Substitutions in a minibinder against serine/threonine/tyrosine-interacting protein

The target was serine/threonine/tyrosine-interacting protein.

Target sequence: MLKILTRRNLKSTEFNLEWTYPMRREMQEVLPGLFLGPYSSAMKSKLPILQKHGITHIICIRQNIEANFIKPNFQQLFRYLVLDIADNPVENIIRFFPMTKEFIDGSLQNGGKVLVHGNAGISRSAAFVIAYIMETFGMKYRDAFAYVQERRFCINPNAGFVHQLQEYEAIYLAKLTIQMMSPLQIERSLSVHSGTTGSVKRTYEDDDDFGNMQVATAQNG

Starting binder sequence: MEFNEEEYIKFYNSYGVSKEEQELILKYIRLFLSGELSAREALSQFFEEYEKNFGDSPIVKYFARSVLESAPNEVYDFLDVILTFIEMVKEN

Backbone model:
Amino acid sequence: MLKILTRRNLKSTEFNLEWTYPMRREMQEVLPGLFLGPYSSAMKSKLPILQKHGITHIICIRQNIEANFIKPNFQQLFRYLVLDIADNPVENIIRFFPMTKEFIDGSLQNGGKVLVHGNAGISRSAAFVIAYIMETFGMKYRDAFAYVQERRFCINPNAGFVHQLQEYEAIYLAKLTIQMMSPLQIERSLSVHSGTTGSVKRTYEDDDDFGNMQVATAQNG
Amino acid sequence: MEFNEEEYIKFYNSYGVSKEEQELILKYIRLFLSGELSAREALSQFFEEYEKNFGDSPIVKYFARSVLESAPNEVYDFLDVILTFIEMVKEN
């Protein structure tokens, strides 16, 4: 049961006038139930704060060498998704976006809340939160970046990640179009065969009704 | 945003950072801000001196290696590195 958030429900914030350095060390709620922050906000001593905000899921983004000091500290209490990603412009991050989208959606649907963190909460974790917002609301990179920056001022994904996020616009828009057309194509196929079962099995080469007859009300958003 | 030593000291006291640790941190912040040391030089020397004064730790070695690969360029990035390091040491 995905929470339905639309571009019309998103509001600008006035927090830009109040930013101070200590806030850079904390997590901020970017969407209802979705938080963005640094590793500092997920350290052992921060458990009371995480519980106060109702965190139930954590995405921990770290590269291999960082695993020596960035730890998934609360695996017995929270669900973790740990990603092995360097803050490097040549890292391919697009391949992880379906996984993080599913993880966040699954949590929010069940009344959970998600913290996404990297090390500083500036580049890697910001890129993944921006990607989530872009796909969820159909936003272009520039608009999603501005929306997130209003809530966490210091975000600054590296240039390679920015390029990949801009490329991702075309990818998820094509994906959404195909998903919408598949249900419509299924309905049209069923409508054409409304004379029903008796004529359903015509013998022609192309079969539009195979997997397209999946009923997936799938992901009515 | 300008660096304010008094606000920094107040913030660090809330984290239980000792006075000796704060003095070492401020020493290298000043060397960085004065331009006497680059961020990479200041961090490298800070970690080396910290290890000598406060104890050898595998965390120090792995963290220093990671940081030297991404050399911060601004004072707040420099502060983030140092603050995160101190928090990690205090938790372990």
């Amino acid at each position: 049961m995905l929470k339905i958030l639309t571009r019309r429900n998103l509001k600008s914030t006035e927090f830009n006038l109040e930013w101070t350095y200590p806030m850079r060390r904390e997590m901020q709620e970017v969407l209802p139930g979705l938080f963005l922050g640094p590793y500092s906000s997920a350290m052992k001593s921060k458990l009371p704060i995480l519980q106060k905000h109702g965190i139930t899921h954590i995405i921990c983004i770290r590269q291999n060498i960082e695993a020596n000091f960035i730890k998934p500290n609360f695996q017995q209490l929270f669900r973790y998704l740990v990603l092995d990603i360097a803050d490097n412009p040549v890292e391919n991050i697009i391949r992880f976006f379906p996984m993080t989208k599913e993880f966040i959606d699954g949590s929010l649907q069940n009344g959970g809340k998600v913290l996404v963190h990297g090390n500083a909460g500036i580049s890697r974790s910001a890129a993944f939160v921006i990607a989530y917002i872009m796909e969820t609301f159909g936003m272009k990179y520039r608009d999603a970046f501005a929306y997130v920056q209003e809530r966490r001022f210091c975000i600054n994904p590296n240039a390679g990640f920015v390029h990949q996020l801009q490329e991702y616009e075309a990818i998820y828009l094509a994906k959404l179009t195909i998903q919408m057309m598949s249900p419509l194509q299924i309905e049209r196929s069923l409508s054409v065969h409304s004379g029903t079962t008796g004529s359903v099995k015509r013998t022609y080469e192309d079969d539009d009704d195979f997997g397209n007859m999946q009923v997936a009300t799938a992901q009515n958003g | 945003m300008e660096f304010n030593e008094e606000e920094y000291i107040k913030f660090y006291n809330s984290y239980g950072v000792s006075k000796e640790e704060q003095e070492l941190i401020l020493k290298y912040i000043r060397l960085f801000l004065s331009g006497e040391l680059s961020a990479r030089e200041a961090l490298s020397q800070f970690f080396e001196e910290y290890e000598k004064n406060f104890g050898d730790s595998p965390i120090v070695k792995y963290f220093a290696r990671s940081v030297l690969e991404s050399a911060p360029n601004e004072v707040y990035d420099f502060l983030d590195v140092i603050l995160t390091f101190i928090e990690m040491v205090k938790e372990n």

All structures and effects on binding described here are estimates from computation, plausible but not measured.

The first mutant changed binder Asp80 to Pro, in helix 5. The aspartate had formed salt bridges with target Arg24 and Arg25, packed against Arg24, and hydrogen-bonded to target Tyr21 through both side chain and backbone. Predicted binding was greatly reduced, and the starting design remained the incumbent, the best design so far. The mutant could not be placed reliably on the target. Proline cannot pair with arginine and tends to disrupt helices, so it probably cost both the polar contacts and their supporting geometry.

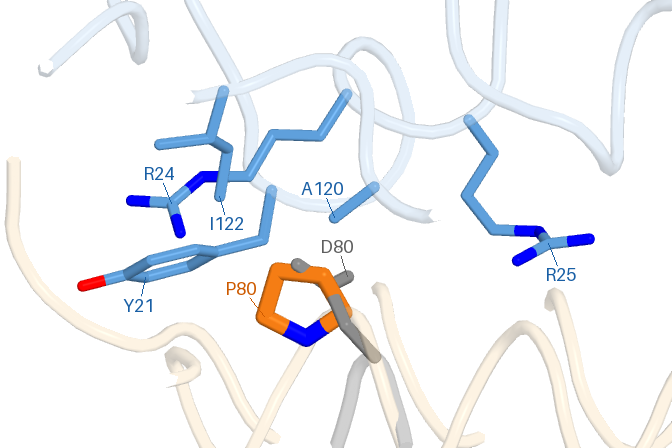
Binder Asp80 to Pro near target Tyr21, Arg24 and Arg25, with the old side chain in gray, the new one in orange and target residues in blue. Only one of the repeated predictions is pictured each time, with dashes for its possible hydrogen bonds; the discussion ignores those that don't recur across predictions.

The second mutant combined Glu87 to Tyr and Glu91 to Tyr, further along binder helix 5. Glu87 had formed salt bridges with target Arg25 and Lys46, hydrogen-bonded to Ser40 and rested against Met43. Glu91 had packed on target Met43 and Lys44 and hydrogen-bonded to the Lys44 and Ser45 backbone and the Ser45 side chain. The calculation strongly disfavored the pair, which was discarded. No dependable binding arrangement emerged. Bulky rings may have been unable to reproduce the glutamates' polar contacts, although the effects of the two substitutions could not be separated.

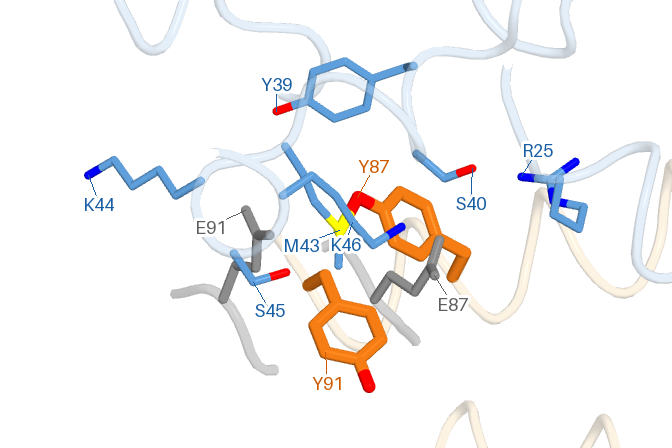
Binder Glu87 to Tyr and Glu91 to Tyr, with target Arg25, Ser40 and Met43 through Lys46.

Tyr15 to Glu in binder helix 1 was next tested together with Val60 to Ala in helix 4. The tyrosine had only grazed target Lys46, and the valine had made no persistent contact with the target. Predicted binding improved, and this mutant became the incumbent. The binder shifted on the target, but neither new residue held a stable contact, so the contacts did not explain the gain. An acid near Lys46 might have been electrostatically helpful, though neither substitution was tested alone.

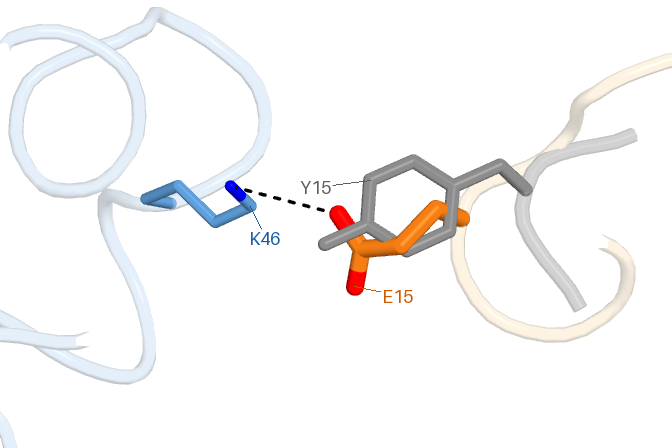
Binder Tyr15 to Glu, with target Lys46.

In helix 4, binder Phe63, which had packed against target Phe69, was changed to Leu. Predicted affinity was lower than the incumbent's, and the phenylalanine was kept. The leucine still reached Phe69, while binder Asp80 lost its packing against target Tyr21. A smaller, nonaromatic side chain probably supported Phe69 less well and may have let the rest of the interface settle differently.

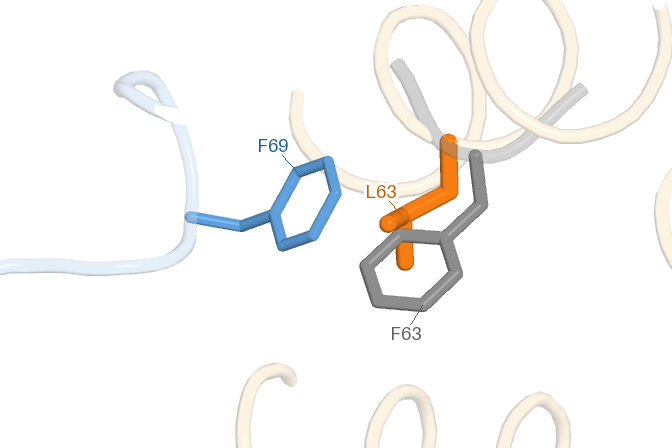
Binder Phe63 to Leu beside target Phe69, with the old binder superimposed on the new pose.

Another mutant carried Glu2 to Gln in the binder's N-terminal loop, where the glutamate had no lasting contact with the target. Predicted binding was essentially unchanged, so the incumbent stood. The glutamine merely brushed target Leu5, and binder Ser66 took the place of binder Tyr62 against target Phe69. The charge at this peripheral position appeared to matter little.

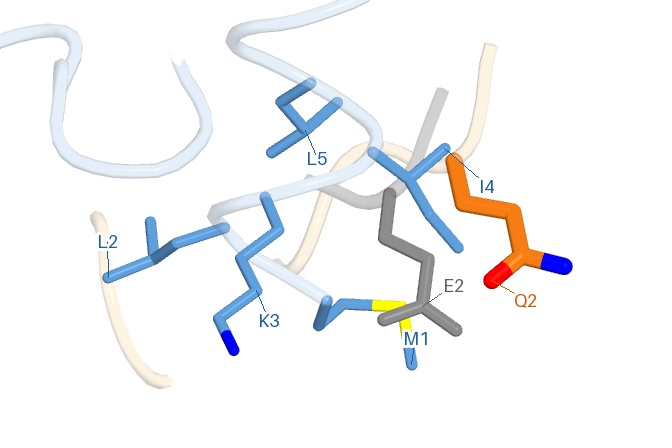
Binder Glu2 to Gln, with target Met1 through Leu5.

Binder Glu87 to Leu was then examined alone, replacing the side chain that had engaged target Arg25, Lys46, Ser40 and Met43. This mutant had weaker predicted binding and was not retained. Leucine preserved the packing on Met43 but none of the salt bridges or hydrogen bonding. Hydrophobic contact alone seemed insufficient at a site bordered by polar groups.

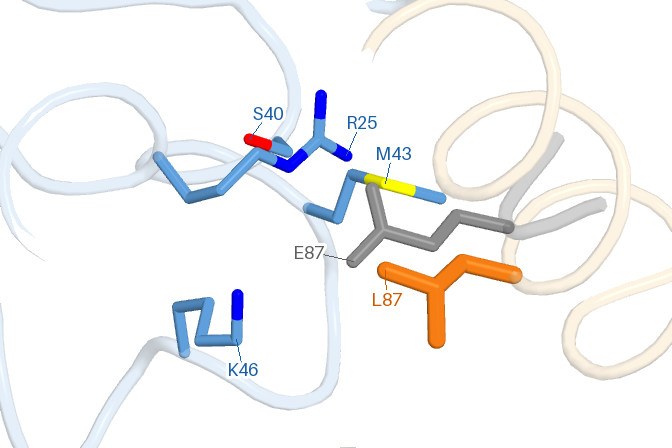
Binder Glu87 to Leu, with target Arg25, Ser40, Met43 and Lys46.

The next substitution, Tyr76 to Phe in binder helix 5, removed the hydroxyl from a ring that lay against target Tyr21 and Arg24. The calculation favored it, and Phe76 was carried forward. The new ring packed on the same residues, and binder Ser66 gained contact with target Phe69. Because the hydroxyl had shown no hydrogen bond to the target, its removal may have avoided the cost of shielding an unpaired polar group from water.

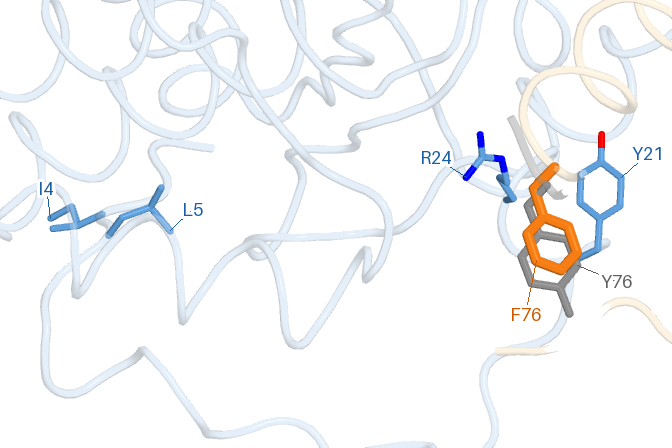
Binder Tyr76 to Phe, with target Ile4, Leu5, Tyr21 and Arg24.

Binder Thr84, a helix 5 residue hydrogen-bonded to target Arg25, was changed to Asn. Predicted affinity was far lower, and the threonine stayed. Asparagine kept the bond to Arg25 and added one to target Asn119, but binder Asp80 lost a backbone hydrogen bond to Arg25. The differently shaped side chain may have disturbed neighboring interactions, although the contacts hardly accounted for so large a loss.

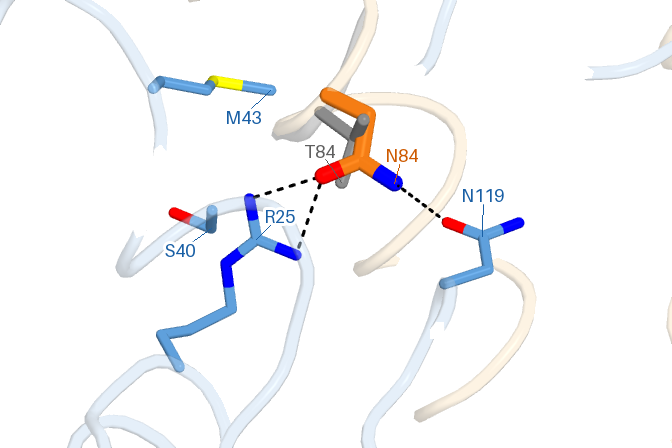
Binder Thr84 to Asn, with target Arg25, Ser40, Met43 and Asn119.

Asp80 to Glu lengthened the binder's acidic side chain by a methylene group. In the incumbent, the aspartate formed salt bridges with target Arg24 and Arg25, packed on Tyr21 and Arg24, and made hydrogen bonds to Tyr21 and Arg25. The substitution reduced predicted binding and was dropped. Glutamate retained the hydrogen bonds and the Arg25 salt bridge, but it now packed on Arg25 instead and lost the salt bridge to Arg24. Negative charge was apparently not enough, and the shorter aspartate seemed better placed to engage both arginines.

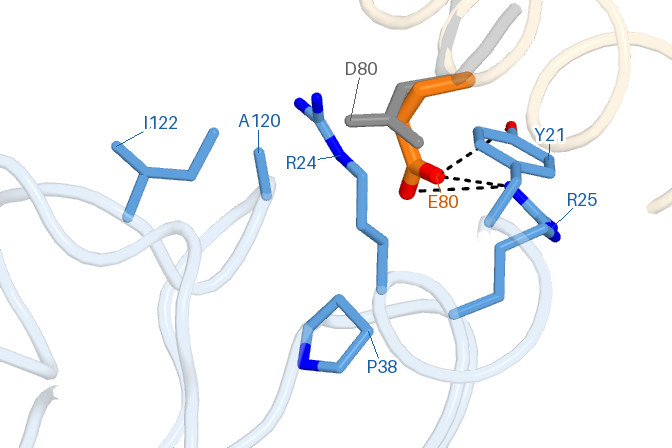
Binder Asp80 to Glu, with target residues including Tyr21, Arg24 and Arg25.

The adjacent binder residue, Leu79, had packed on target Tyr21 and was changed to Tyr. Predicted binding was weaker, leaving the incumbent in place. The tyrosine made no sustained contact with the target. Binder Met88 gained packing on target Met43, but binder Met1 lost contact with target Thr20, and binder Asp80 lost a hydrogen bond to Tyr21 and its salt bridge to Arg24. The ring probably fitted poorly where leucine had sat and unsettled the neighboring polar network.

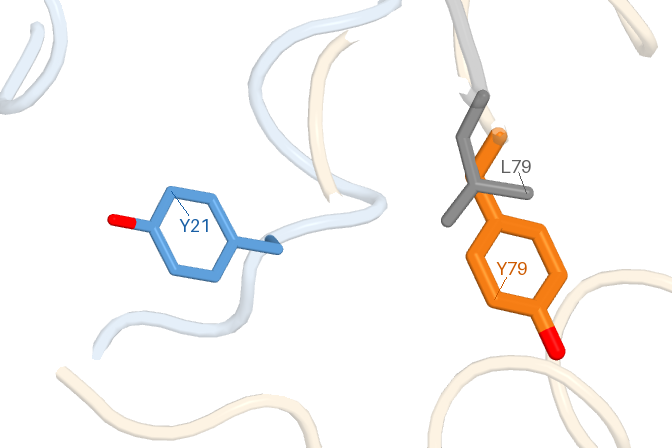
Binder Leu79 to Tyr, with target Tyr21.

In binder helix 4, Ser66 to Phe replaced a small polar residue that had touched target Phe69. Predicted affinity was higher, and the mutant became the new incumbent. The binder shifted, and its new ring packed against target Ile65 and Glu66 as well as Phe69. The larger side chain probably covered a largely nonpolar patch that serine had left exposed.

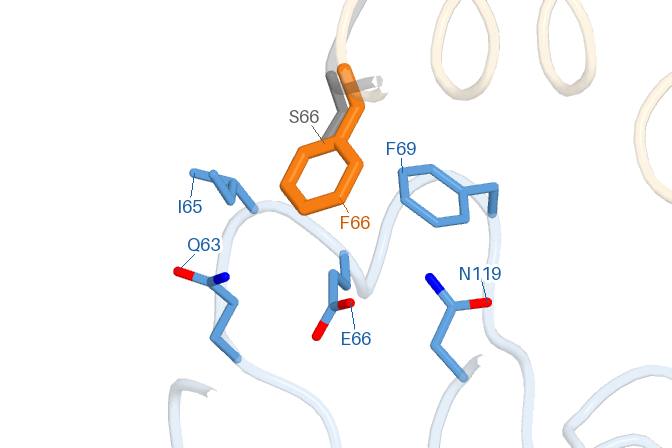
Binder Ser66 to Phe, with target residues including Ile65, Glu66 and Phe69.

Leu79 to Val and Met88 to Lys were introduced together in binder helix 5. The leucine had contacted target Tyr21, and the methionine had lain among target Tyr39, Met43 and Phe69. Predicted binding was much weaker, and neither substitution was kept. The calculation found no trustworthy placement for this mutant. Lysine would have brought a charge into a hydrophobic cluster, and valine may have been too short to reach Tyr21, so either or both could have been responsible.

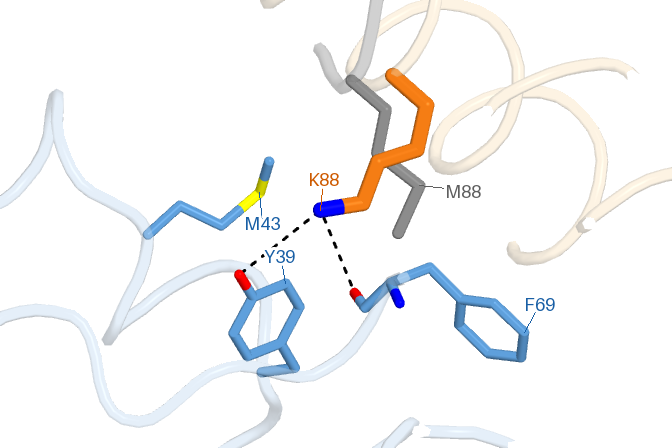
Binder Met88 to Lys, with target Tyr39, Met43 and Phe69.

Glu91 to Lys reversed the charge near the binder's C terminus, where the glutamate had packed on target Met43 and Lys44 and hydrogen-bonded to Lys44 and Ser45. The mutant was strongly disfavored by the calculation and was set aside. The binder moved, and the lysine retained only packing against Ser45. Lysine cannot accept hydrogen bonds from backbone amides as a carboxylate can, and nearby target Lys44 and Lys46 may also have repelled it.

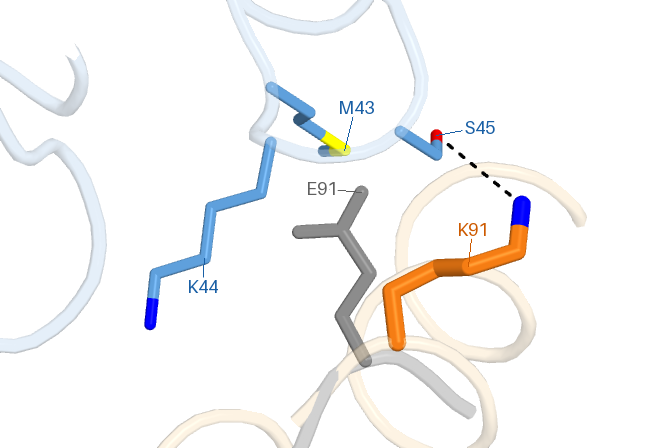
Binder Glu91 to Lys, with target Met43, Lys44 and Ser45.

A further mutant paired Val75 to Leu with Glu87 to Gln, both in binder helix 5. The valine had no regular target contact, whereas the glutamate had formed salt bridges with target Arg25 and Lys46 and contacted Ser40 and Met43. Predicted binding was stronger, and both substitutions entered the incumbent. Leu75 remained clear of the target, while Gln87 hydrogen-bonded to Arg25 and the Ser40 backbone and packed on Ser40 and Met43. The binder also shifted, bringing its Tyr8 against target Pro22 and its Glu15 into a salt bridge with target Lys46. Considered alongside the leucine mutant at position 87, this suggested that hydrogen bonding mattered more there than charge, although the gain could not be assigned to either substitution alone.

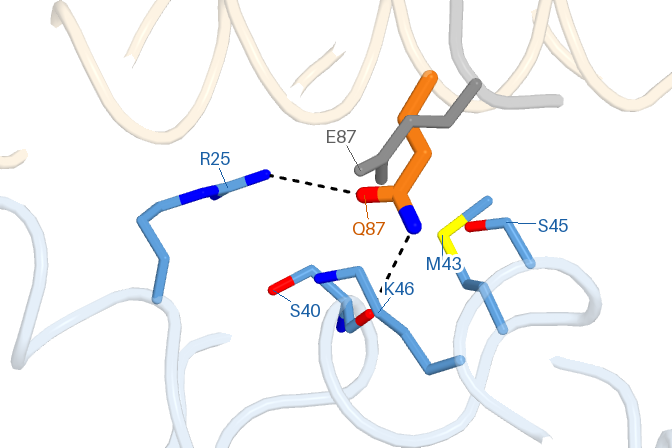
Binder Glu87 to Gln, with target residues including Arg25, Ser40, Met43 and Lys46.

Binder Thr84 to Asn was tested again in this background, where the threonine still hydrogen-bonded to target Arg25. Predicted affinity was lower, and the incumbent was retained. Asparagine preserved that bond, and binder Tyr62 gained packing on target Phe69. However, binder Gln87 lost its contacts with target Ser40, and binder Met88 no longer touched target Tyr39. As before, asparagine seemed to keep the local bond at the expense of its neighbors' contacts.

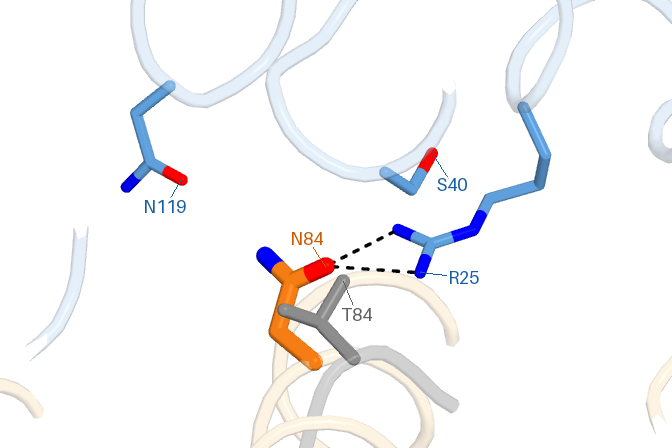
Binder Thr84 to Asn, with target Arg25, Ser40 and Asn119.

The best design overall carried Tyr15 to Glu, Val60 to Ala, Ser66 to Phe, Val75 to Leu, Tyr76 to Phe and Glu87 to Gln. Its predicted binding was much stronger than that of the starting design, and its interface was modelled with confidence.

Final binder sequence: MEFNEEEYIKFYNSEGVSKEEQELILKYIRLFLSGELSAREALSQFFEEYEKNFGDSPIAKYFARFVLESAPNELFDFLDVILTFIQMVKEN

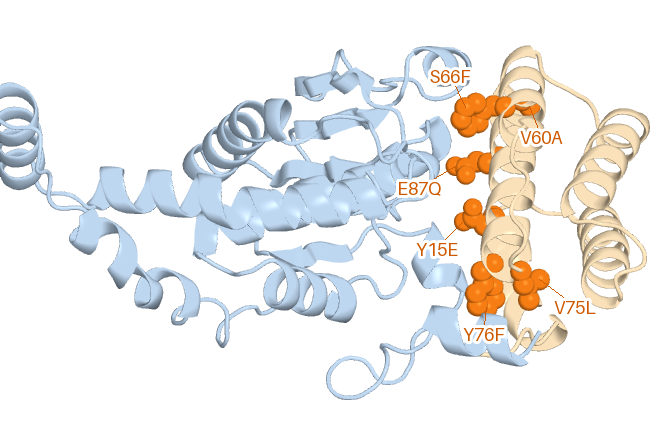
The final complex, with the target in pale blue, the binder in pale orange and side chains that differ from the start as orange spheres.

Taken together, the predictions favored a binder whose helix 5 carried most of the interface through closely fitted polar groups. These were a short acid at position 80 for target Arg24 and Arg25, threonine at 84 for Arg25, a hydrogen-bonding residue such as glutamine at 87 for Arg25 and Ser40, and glutamate at 91 for Lys44 and Ser45. The favored nonpolar residues were binder Phe76 and Leu79 against target Tyr21, and binder Phe63, Phe66 and Met88 around target Phe69. The calculation disfavored proline or a longer acid at binder position 80, asparagine at 84, tyrosine at 79, leucine at 63 or 87, and lysine at 91. Tyrosines at 87 and 91, and valine at 79 with lysine at 88, were strongly disfavored as pairs.